# Nanobody changes at a phenylalanine-centred site on an FBA_2 domain protein

A phenylalanine exposed on a loop is the most distinctive feature of this site. Around it lie a tyrosine, an isoleucine, a valine and several acidic residues, with a lone lysine at one edge. The target is an FBA_2 domain-containing protein from *Caenorhabditis tropicalis*, and the binder is a nanobody. Every structure and every verdict below was computed; no experiment stands behind any of them.

Target sequence: MEKVTIYASTLDRHEIDYDFIKNFKVLVIEGVTELTIPIIQNLQNQIVHFQLYLNDFLQNPDFIVLIKNWVAKSKPIGSCFTFLCFEDESGLITILNRVRDQIEGAVAGDKCVNIPMSNSTVLKVSYEECTEIKSLIKMTVVPL

Starting nanobody sequence: EVQLVESGGGLVQAGGSLRLSCVASGIDFELALLAWYRQPPGNERDWVATILGDRVRYADSVKGRFTVSRDNAKNTLYLQMNSLEPEDTATYYCWDDYSEIWGQGTLVTVSS

Computed backbone of the complex, before any changes:
Amino acid sequence: MEKVTIYASTLDRHEIDYDFIKNFKVLVIEGVTELTIPIIQNLQNQIVHFQLYLNDFLQNPDFIVLIKNWVAKSKPIGSCFTFLCFEDESGLITILNRVRDQIEGAVAGDKCVNIPMSNSTVLKVSYEECTEIKSLIKMTVVPL
Amino acid sequence: EVQLVESGGGLVQAGGSLRLSCVASGIDFELALLAWYRQPPGNERDWVATILGDRVRYADSVKGRFTVSRDNAKNTLYLQMNSLEPEDTATYYCWDDYSEIWGQGTLVTVSS
């Protein structure tokens, strides 16, 4: 099982070699660019760490589209996307409240929202504050 | 090579103002997450403010008195400090999140 790290910039985002990167279990994307739903939805890796600040995406209806896509496709246990976010806790709570309010069946928990996917799996959308400037939003498929 | 160079520090009376500058090279300045920190004499570095694009966050102790701005044409980050207090006495540093590089610092002394 291999991990690959790629650098994304506004000039090179259309040059992502999806056939190459899909062969890795873990994809790390670094950079200073904005990513949009067409790019993010094309990523087939089990684990993707977005090591760039995706505030606009996370606060956009496209984040809800991504979550609905994962539920509709019944993403397997161990699927995990993480996103860096430049927000304080109130901003993180606002993001999660939109998920709770816009996803049918979503249930609030401690710093998370749980979305049933099947009788035995849940999509957990959670946050954590890493530093005073750096926070994390995580989407993880876990067993009930 | 990432380099951050602070300037504009000095001695100022309480209630006064200063503007600090941080000139950056070797980074994608317009898109970078950049921060100001300060280290009071004999103390640890404390977070002051952070800028990412149009988003700015401030420590509670400086809100309303300090303003962060940037000039992308000059690759320069600014800290405008108003209503200075003796507790603002510190060495002020700029910091780049991606490279984790610090500047050398610029000393601000606020006299009572």
């Amino acid at each position: 099982m291999e991990k690959v790290t790629i650098y994304a910039s506004t000039l090179d985002r259309h040059e992502i070699d999806y056939d190459f990167i899909k062969n890795f279990k873990v994809l790390v994307i670094e950079g200073v660019t904005e990513l949009t739903i067409p790019i993010i939805q094309n990523l087939q890796n089990q684990i993707v760490h977005f090591q760039l600040y995706l505030n606009d995406f996370l606060q956009n209806p496209d984040f809800i589209v991504l979550i609905k896509n994962w539920v509709a496709k019944s993403k397997p246990i161990g699927s995990c996307f993480t996103f860096l976010c430049f927000e304080d806790e109130s901003g993180l709570i606002t993001i999660l409240n939109r998920v709770r309010d816009q996803i049918e069946g979503a249930v609030a928990g401690d710093k998370c929202v749980n979305i049933p996917m099947s009788n035995s799996t849940v999509l957990k959308v959670s946050y954590e504050e890493c530093t005073e400037i750096k926070s994390l939003i995580k989407m993880t498929v876990v067993p009930l | 090579e990432v380099q951050l160079v602070e300037s504009g520090g000095g001695l100022v009376q309480a209630g006064g103002s200063l503007r600090l500058s941080c000139v950056a090279s070797g980074i994608d300045f317009e898109l970078a997450l950049l921060a100001w920190y300060r280290q009071p004499p004999g103390n640890e570095r404390d977070w002051v403010a952070t800028i990412l694009g149009d988003r700015v966050r401030y420590a509670d102790s400086v809100k309303g008195r300090f303003t962060v701005s940037r000039d992308n044409a000059k690759n320069t980050l600014y800290l405008q400090m108003n209503s200075l207090e003796p507790e603002d006495t510190a060495t002020y540093y700029c910091w780049d999140d991606y490279s984790e590089i610090w500047g050398q610092g610029t000393l601000v002394t606020v006299s009572s």

Numbering runs sequentially along each chain, so it does not follow antibody schemes. The phenylalanine is the target's Phe86. In the starting model, the nanobody's Leu33 (CDR1) and Leu52 (CDR2) covered it together with the target's Tyr53, while Thr50, Arg55 and Arg57 (all CDR2) also touched it. Arg55 paired with the target's Asp56, and Trp47 (framework) and Trp95 (CDR3) lay against the target's Ile133. This design was the first template.

## Mutant 1: Asp97 to Gln

The change was Asp97 to Gln in CDR3, and it scored level with the template, which was kept. Asp97 had formed a hydrogen bond to the target's Tyr53 and a salt bridge with its Lys134. Gln97 packed against Tyr53 instead, and the binder's Tyr98 gained contact with the target's Gly31. Glutamine has no charge to offer Lys134, so the new packing may have made up for the lost ion pair.

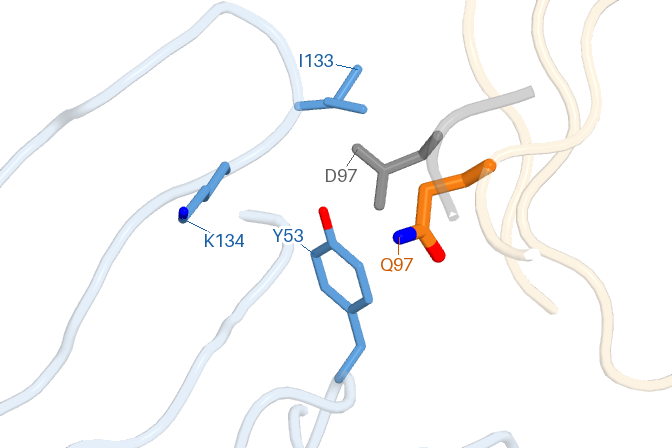
Close-up of Asp97 to Gln, with the old side chain gray, the new one orange and the target's Tyr53, Ile133 and Lys134 blue. In every panel, a dashed line is a polar contact in that particular model; the description keeps to bonds found in a majority of the models.

## Mutant 2: Arg57 to Tyr

Arg57, in CDR2, was changed to Tyr. The mutant underperformed the template in silico and was not carried forward. Arg57 had packed on the target's Phe86 and Asp88, and its side chain had hydrogen-bonded to the backbone of Glu132. The model gave Tyr57 no reliable placement, so its own contacts cannot be read. One likely factor is the loss of a positive charge beside acidic target residues.

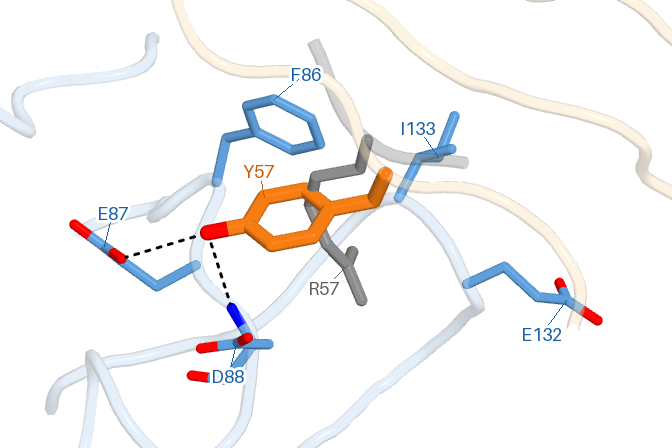
Close-up of Arg57 to Tyr, with the target's Phe86, Glu87, Asp88, Glu132 and Ile133.

## Mutant 3: Leu52 to Asp and Arg57 to Gln

Two CDR2 changes were made together, Leu52 to Asp and Arg57 to Gln. The predicted loss was large, and the template stayed in place. Leu52 had packed on the target's Tyr53 and Phe86, while Arg57 had made the contacts described above. Neither new side chain was placed with confidence. An acid is a poor replacement for a greasy residue facing two aromatics, which probably hurt, but the pair does not show how much each change cost.

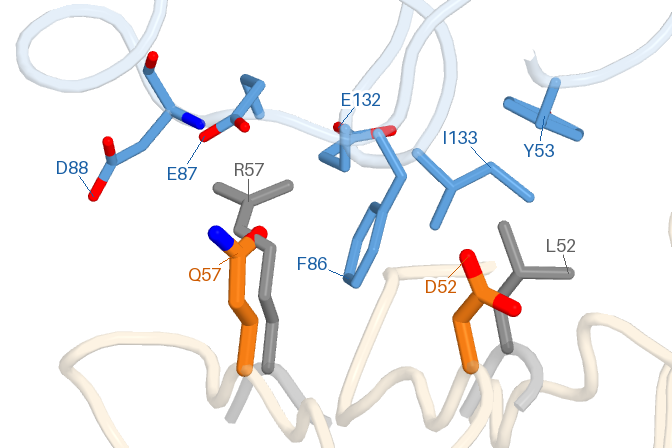
Close-up of Arg57 to Gln and Leu52 to Asp, with the target's Tyr53, Phe86, Glu87, Asp88, Glu132 and Ile133.

## Mutant 4: Leu33 to Ile and Leu52 to Phe

Here Leu33 in CDR1 became Ile, and Leu52 in CDR2 became Phe. The mutant was inferior by the score, so the template did not change. Both leucines had packed on the target's Tyr53 and Phe86. The replacements were also hydrophobic, so lost greasiness does not explain the result. Shape or size may matter here, but the new side chains had no dependable positions and the two effects cannot be separated.

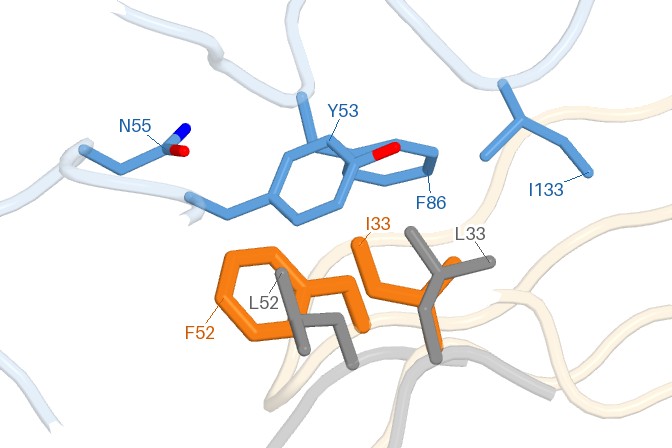
Close-up of Leu52 to Phe and Leu33 to Ile, with the target's Tyr53, Asn55, Phe86 and Ile133.

## Mutant 5: Val56 to Ile and Tyr98 to Arg

The changes were Val56 to Ile in CDR2 and Tyr98 to Arg in CDR3. Together they left the score essentially where it was, and the template was retained. Residue 56 sat at the margin, making only slight contact with the target's Phe86 both before and after. Tyr98 had hydrogen-bonded to the target's Glu30; Arg98 lay against the target's Tyr7 instead. One contact appears to have stood in for the other, with no predicted net benefit.

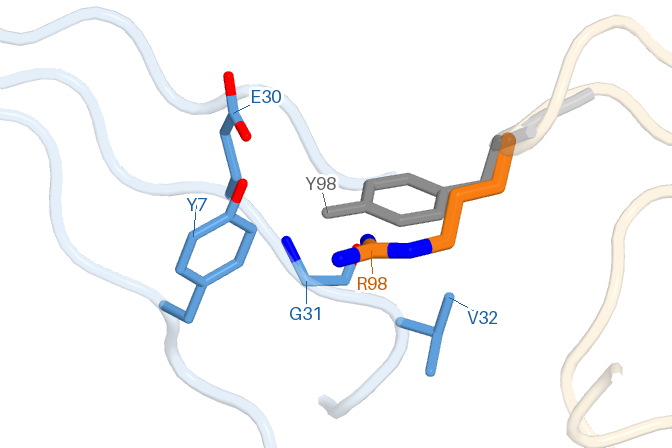
Close-up of Tyr98 to Arg, with the target's Tyr7, Glu30, Gly31 and Val32.

## Mutant 6: Asp28 to Pro

Asp28, in CDR1, was changed to Pro, and the mutant matched the template by the score without replacing it. Asp28 had rested against the target's Val32, and Pro28 did the same. With the one recorded contact preserved, a flat result is unsurprising.

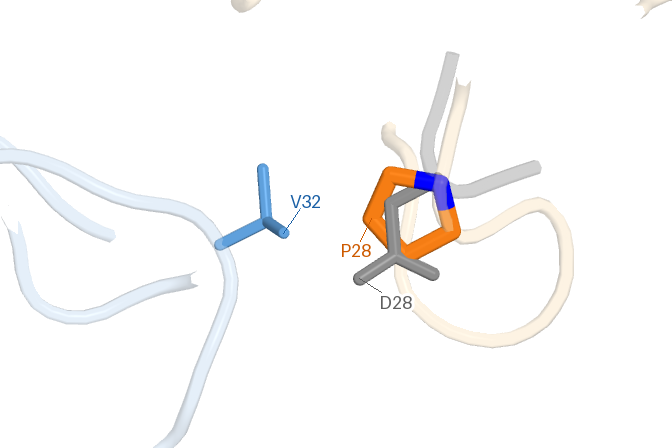
Close-up of Asp28 to Pro, with the target's Val32.

## Mutant 7: Arg55 to Tyr and Trp95 to Phe

This mutant combined Arg55 to Tyr in CDR2 with Trp95 to Phe in CDR3. It was predicted to bind more weakly than the template, which was kept. Arg55 had packed on the target's Asn55 and Phe86, paired with Asp56 and hydrogen-bonded to Gln59. Trp95 had packed on the target's Ile133. The model did not settle either replacement. Tyrosine cannot keep the ion pair with Asp56, a plausible part of the loss, though the smaller aromatic at 95 may have contributed too.

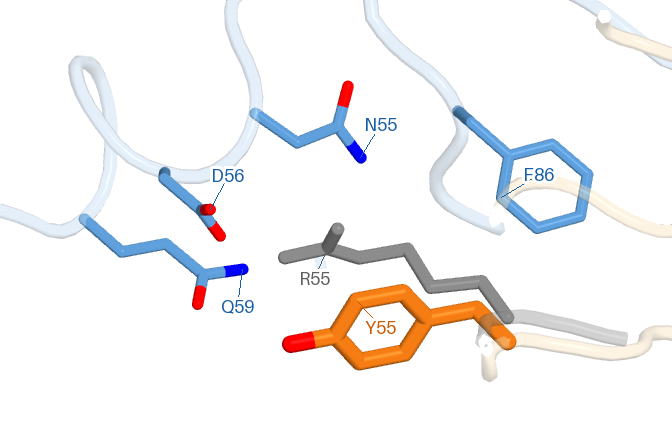
Close-up of Arg55 to Tyr, with the target's Asn55, Asp56, Gln59 and Phe86.

## Mutant 8: Leu33 to Arg and Val56 to Thr

Leu33 in CDR1 became Arg, and Val56 in CDR2 became Thr. The mutant fell far below the template in silico and was set aside. Leu33 had packed on the target's Tyr53 and Phe86, whereas Val56 had made only marginal contact with Phe86. Neither new residue had a trustworthy pose. Putting a charge where leucine had met two aromatics is the likelier cause, but the changes were not tested apart.

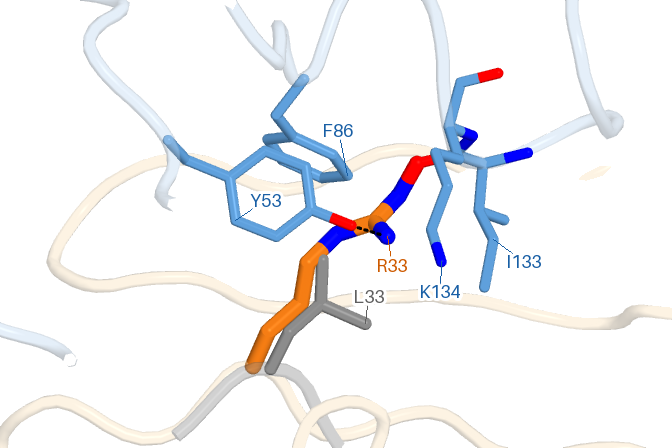
Close-up of Leu33 to Arg, with the target's Tyr53, Phe86, Ile133 and Lys134.

## Mutant 9: Leu52 to Tyr

Leu52, in CDR2, was changed to Tyr. By the score this was a draw, and the template remained. Tyr52 still packed on the target's Tyr53 and Phe86, and its side chain added a hydrogen bond to the backbone of Tyr53. The binder's Asp97 also came to pack on Tyr53. Tyrosine is large and aromatic enough to preserve the packing, but the extra hydrogen bond brought no predicted advantage.

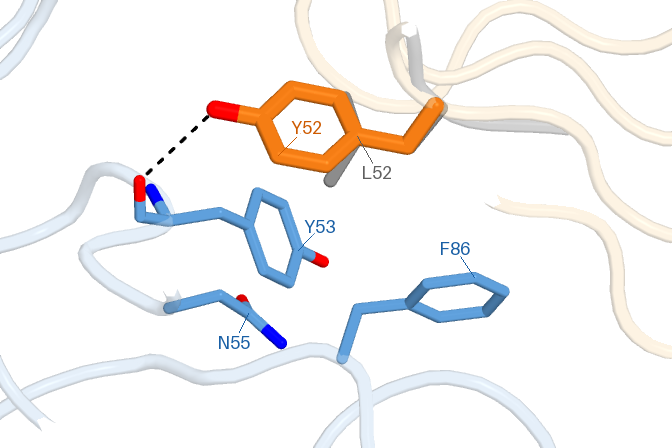
Close-up of Leu52 to Tyr, with the target's Tyr53, Asn55 and Phe86.

## Mutant 10: Asp28 to Pro and Thr50 to Tyr

Asp28 to Pro in CDR1 was combined with Thr50 to Tyr in CDR2. The mutant greatly outperformed the template in silico and became the new template. Pro28 again packed on the target's Val32. Tyr50 touched the same target residues as Thr50 had, Phe86 and Ile133, but with a larger aromatic surface. Elsewhere, the binder's Leu31 reached the target's Thr33 and Glu34, and Trp47 hydrogen-bonded to Glu132, while Trp95 lost Ile133. Since Asp28 to Pro alone had been neutral, Tyr50 probably accounts for much of the gain, though it was not tested by itself.

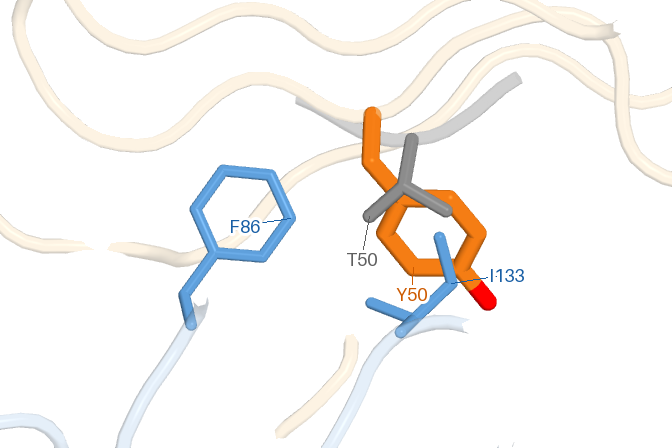
Close-up of Thr50 to Tyr, with the target's Phe86 and Ile133.

## Mutant 11: Tyr50 to Ile

Tyr50 was changed to Ile, and the predicted loss was severe; the template was kept. Ile50 still packed on the target's Phe86 and Ile133, so a list of partners alone does not explain the drop. The binder's Leu33 gained Ile133, but Leu31 lost Glu34, Trp47 lost Ile133 and Arg57 lost Asp88. The result suggests that an aromatic ring at position 50 did something that a smaller greasy side chain could not.

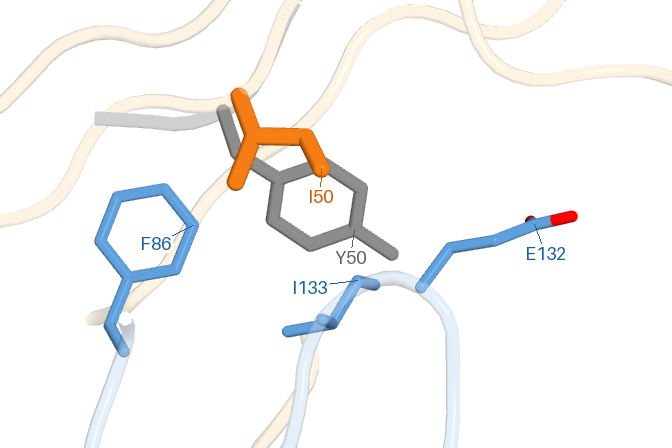
Close-up of Tyr50 to Ile, with the target's Phe86, Glu132 and Ile133.

## Mutant 12: Pro28 to Glu and Gly53 to Lys

The changes were Pro28 to Glu in CDR1 and Gly53 to Lys in CDR2. This mutant was superior by the score and became the new template. Glu28 kept the packing on the target's Val32. Gly53 had made no lasting contact, whereas Lys53 formed salt bridges with the target's Glu34 and Asp56. Arg57 lost its contact with Asp88. A positive charge between two acids is an attractive explanation for the gain, but the changes came as a pair.

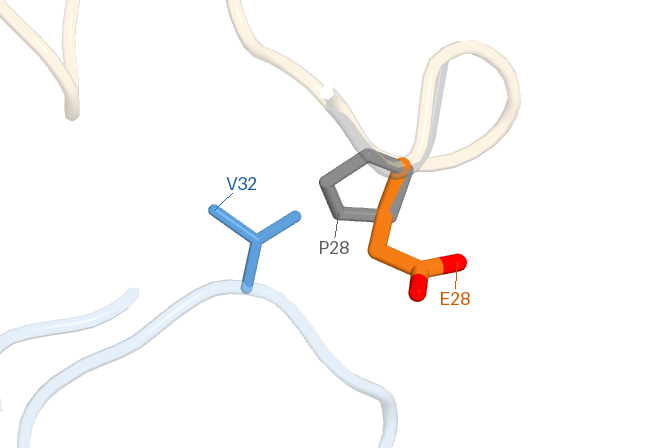
Close-up of Pro28 to Glu, with the target's Val32.

## Mutant 13: Asp97 to Gln

Asp97 to Gln was tried again, now in the newer template. This time it was predicted to bind more tightly, and it became the template in turn. Asp97 had held a salt bridge with the target's Lys134; Gln97 packed on Tyr53 instead. The binder's Leu33 and Trp95 both gained packing on Ile133, while Trp47 lost its contact with Ile133 and its hydrogen bond to Glu132. The added hydrophobic packing may have outweighed the losses, and the surroundings evidently affected what this change was worth.

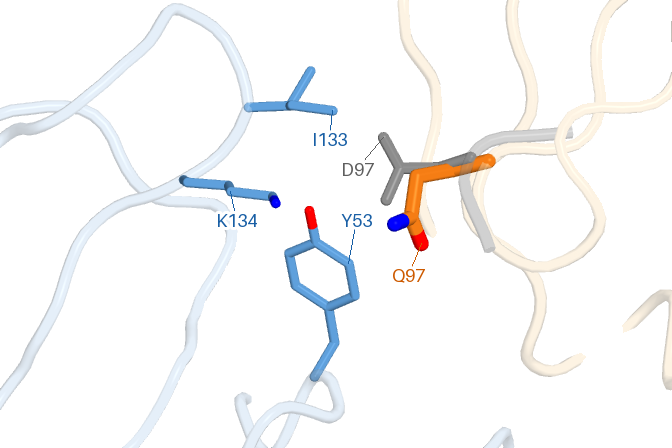
Close-up of Asp97 to Gln in the later template, with the target's Tyr53, Ile133 and Lys134.

## Mutant 14: Lys53 to Tyr and Tyr98 to Thr

Lys53 in CDR2 became Tyr, and Tyr98 in CDR3 became Thr. The mutant underperformed badly in silico, leaving the template unchanged. Lys53 had bridged the target's Glu34 and Asp56, and Tyr98 had packed on Gly31 and Val32. Neither replacement held a stable contact, and Leu31 also lost Thr33 and Glu34. Arg57 gained packing on Glu132. Losing both the charge at 53 and the ring at 98 plausibly hurt, in unknown proportions.

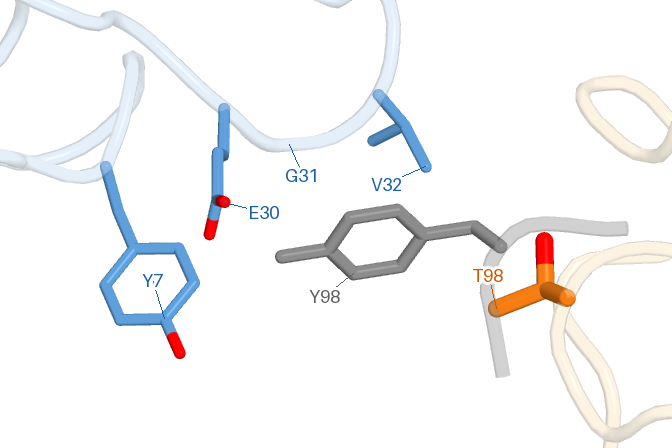
Close-up of Tyr98 to Thr, with the target's Tyr7, Glu30, Gly31 and Val32.

## Mutant 15: Arg55 to Ser

Arg55, in CDR2, was changed to Ser. The score barely distinguished the mutant from the template, which was retained. Arg55 had packed on the target's Asn55 and Phe86, hydrogen-bonded to Gln59 and paired with Glu87. Ser55 kept only the packing on Phe86, while Arg57 gained contact with Glu132. For so many lost contacts the predicted cost was negligible, which suggests that Arg55 contributed little in this setting.

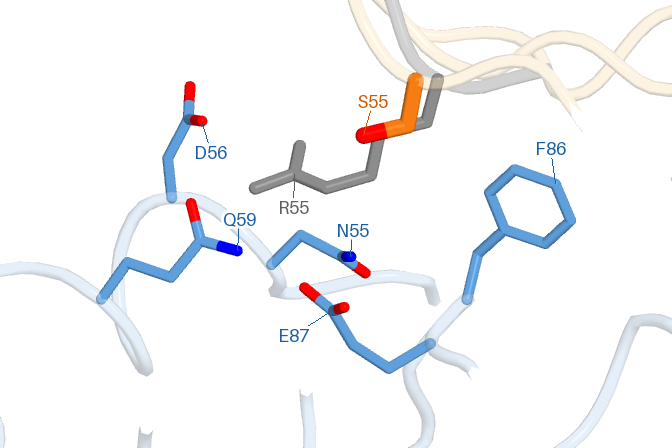
Close-up of Arg55 to Ser, with the target's Asn55, Asp56, Gln59, Phe86 and Glu87.

## Mutant 16: Leu52 to Ile and Lys53 to Arg

Two neighbouring CDR2 changes, Leu52 to Ile and Lys53 to Arg, were made together. The mutant was far inferior by the score, and the template stood. Yet Ile52 still packed on the target's Tyr53 and Phe86, and Arg53 still paired with Glu34 and Asp56. The contacts do not explain the result, nor can it be assigned to either change.

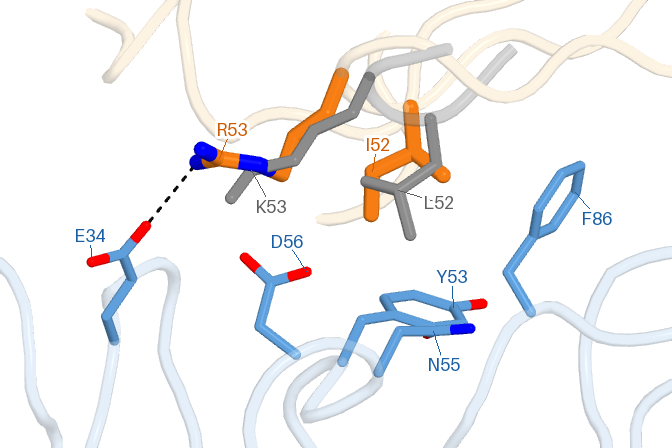
Close-up of Lys53 to Arg and Leu52 to Ile, with the target's Glu34, Tyr53, Asn55, Asp56 and Phe86.

## The best design

The template from mutant 13 finished as the overall best, with a large predicted gain over the starting nanobody. It carried Glu28, Tyr50, Lys53 and Gln97.

Final nanobody sequence: EVQLVESGGGLVQAGGSLRLSCVASGIEFELALLAWYRQPPGNERDWVAYILKDRVRYADSVKGRFTVSRDNAKNTLYLQMNSLEPEDTATYYCWDQYSEIWGQGTLVTVSS

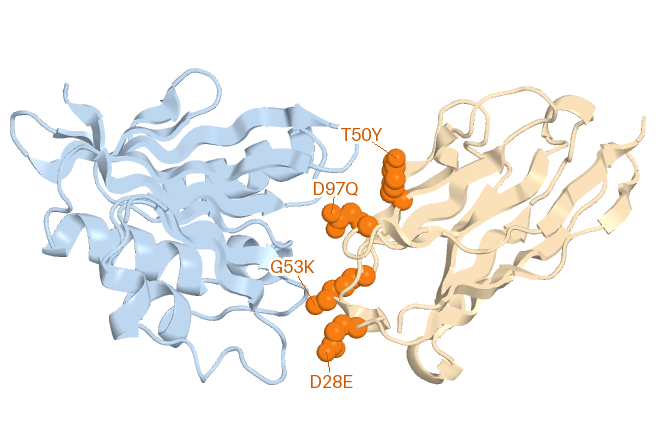
The whole final complex, with the target pale blue, the nanobody pale orange and the side chains that differ from the start shown as orange spheres.

## What this target wants from a binder

The predictions favored a hydrophobic centre ringed by positive charge. At position 50, facing the target's Phe86 and Ile133, they favored tyrosine, and isoleucine was a costly substitute. Leucine at 33 and 52 suited the surface formed by Tyr53 and Phe86. Tyrosine was tolerated at 52 in the starting design, but charged replacements at either position appeared only in pairs that scored far worse. Even conservative swaps there came with losses, always alongside another change.

Around that centre, the target's acids favored basic partners. Arg57 was the clearest case, since tyrosine alone was worse there. Lys53, placed to meet Glu34 and Asp56, arrived with a gain, and both pairs that replaced it fell far behind. Arg55 looked more expendable: serine cost almost nothing, although tyrosine there, paired with a change at Trp95, scored worse.

In CDR3, Gln97 against Tyr53 was neutral at first and helpful later, so a neutral change may merit another try once its surroundings differ. Tyr98 looked worth keeping in the final setting, though threonine there was tested only alongside the loss of Lys53. Position 28 accepted aspartate and proline equally in the starting design, and glutamate kept the same contact with Val32. The predictions advise against acids or other charges in the greasy centre, against trimming the ring at 50, and against trusting a preserved contact list as proof of a preserved score.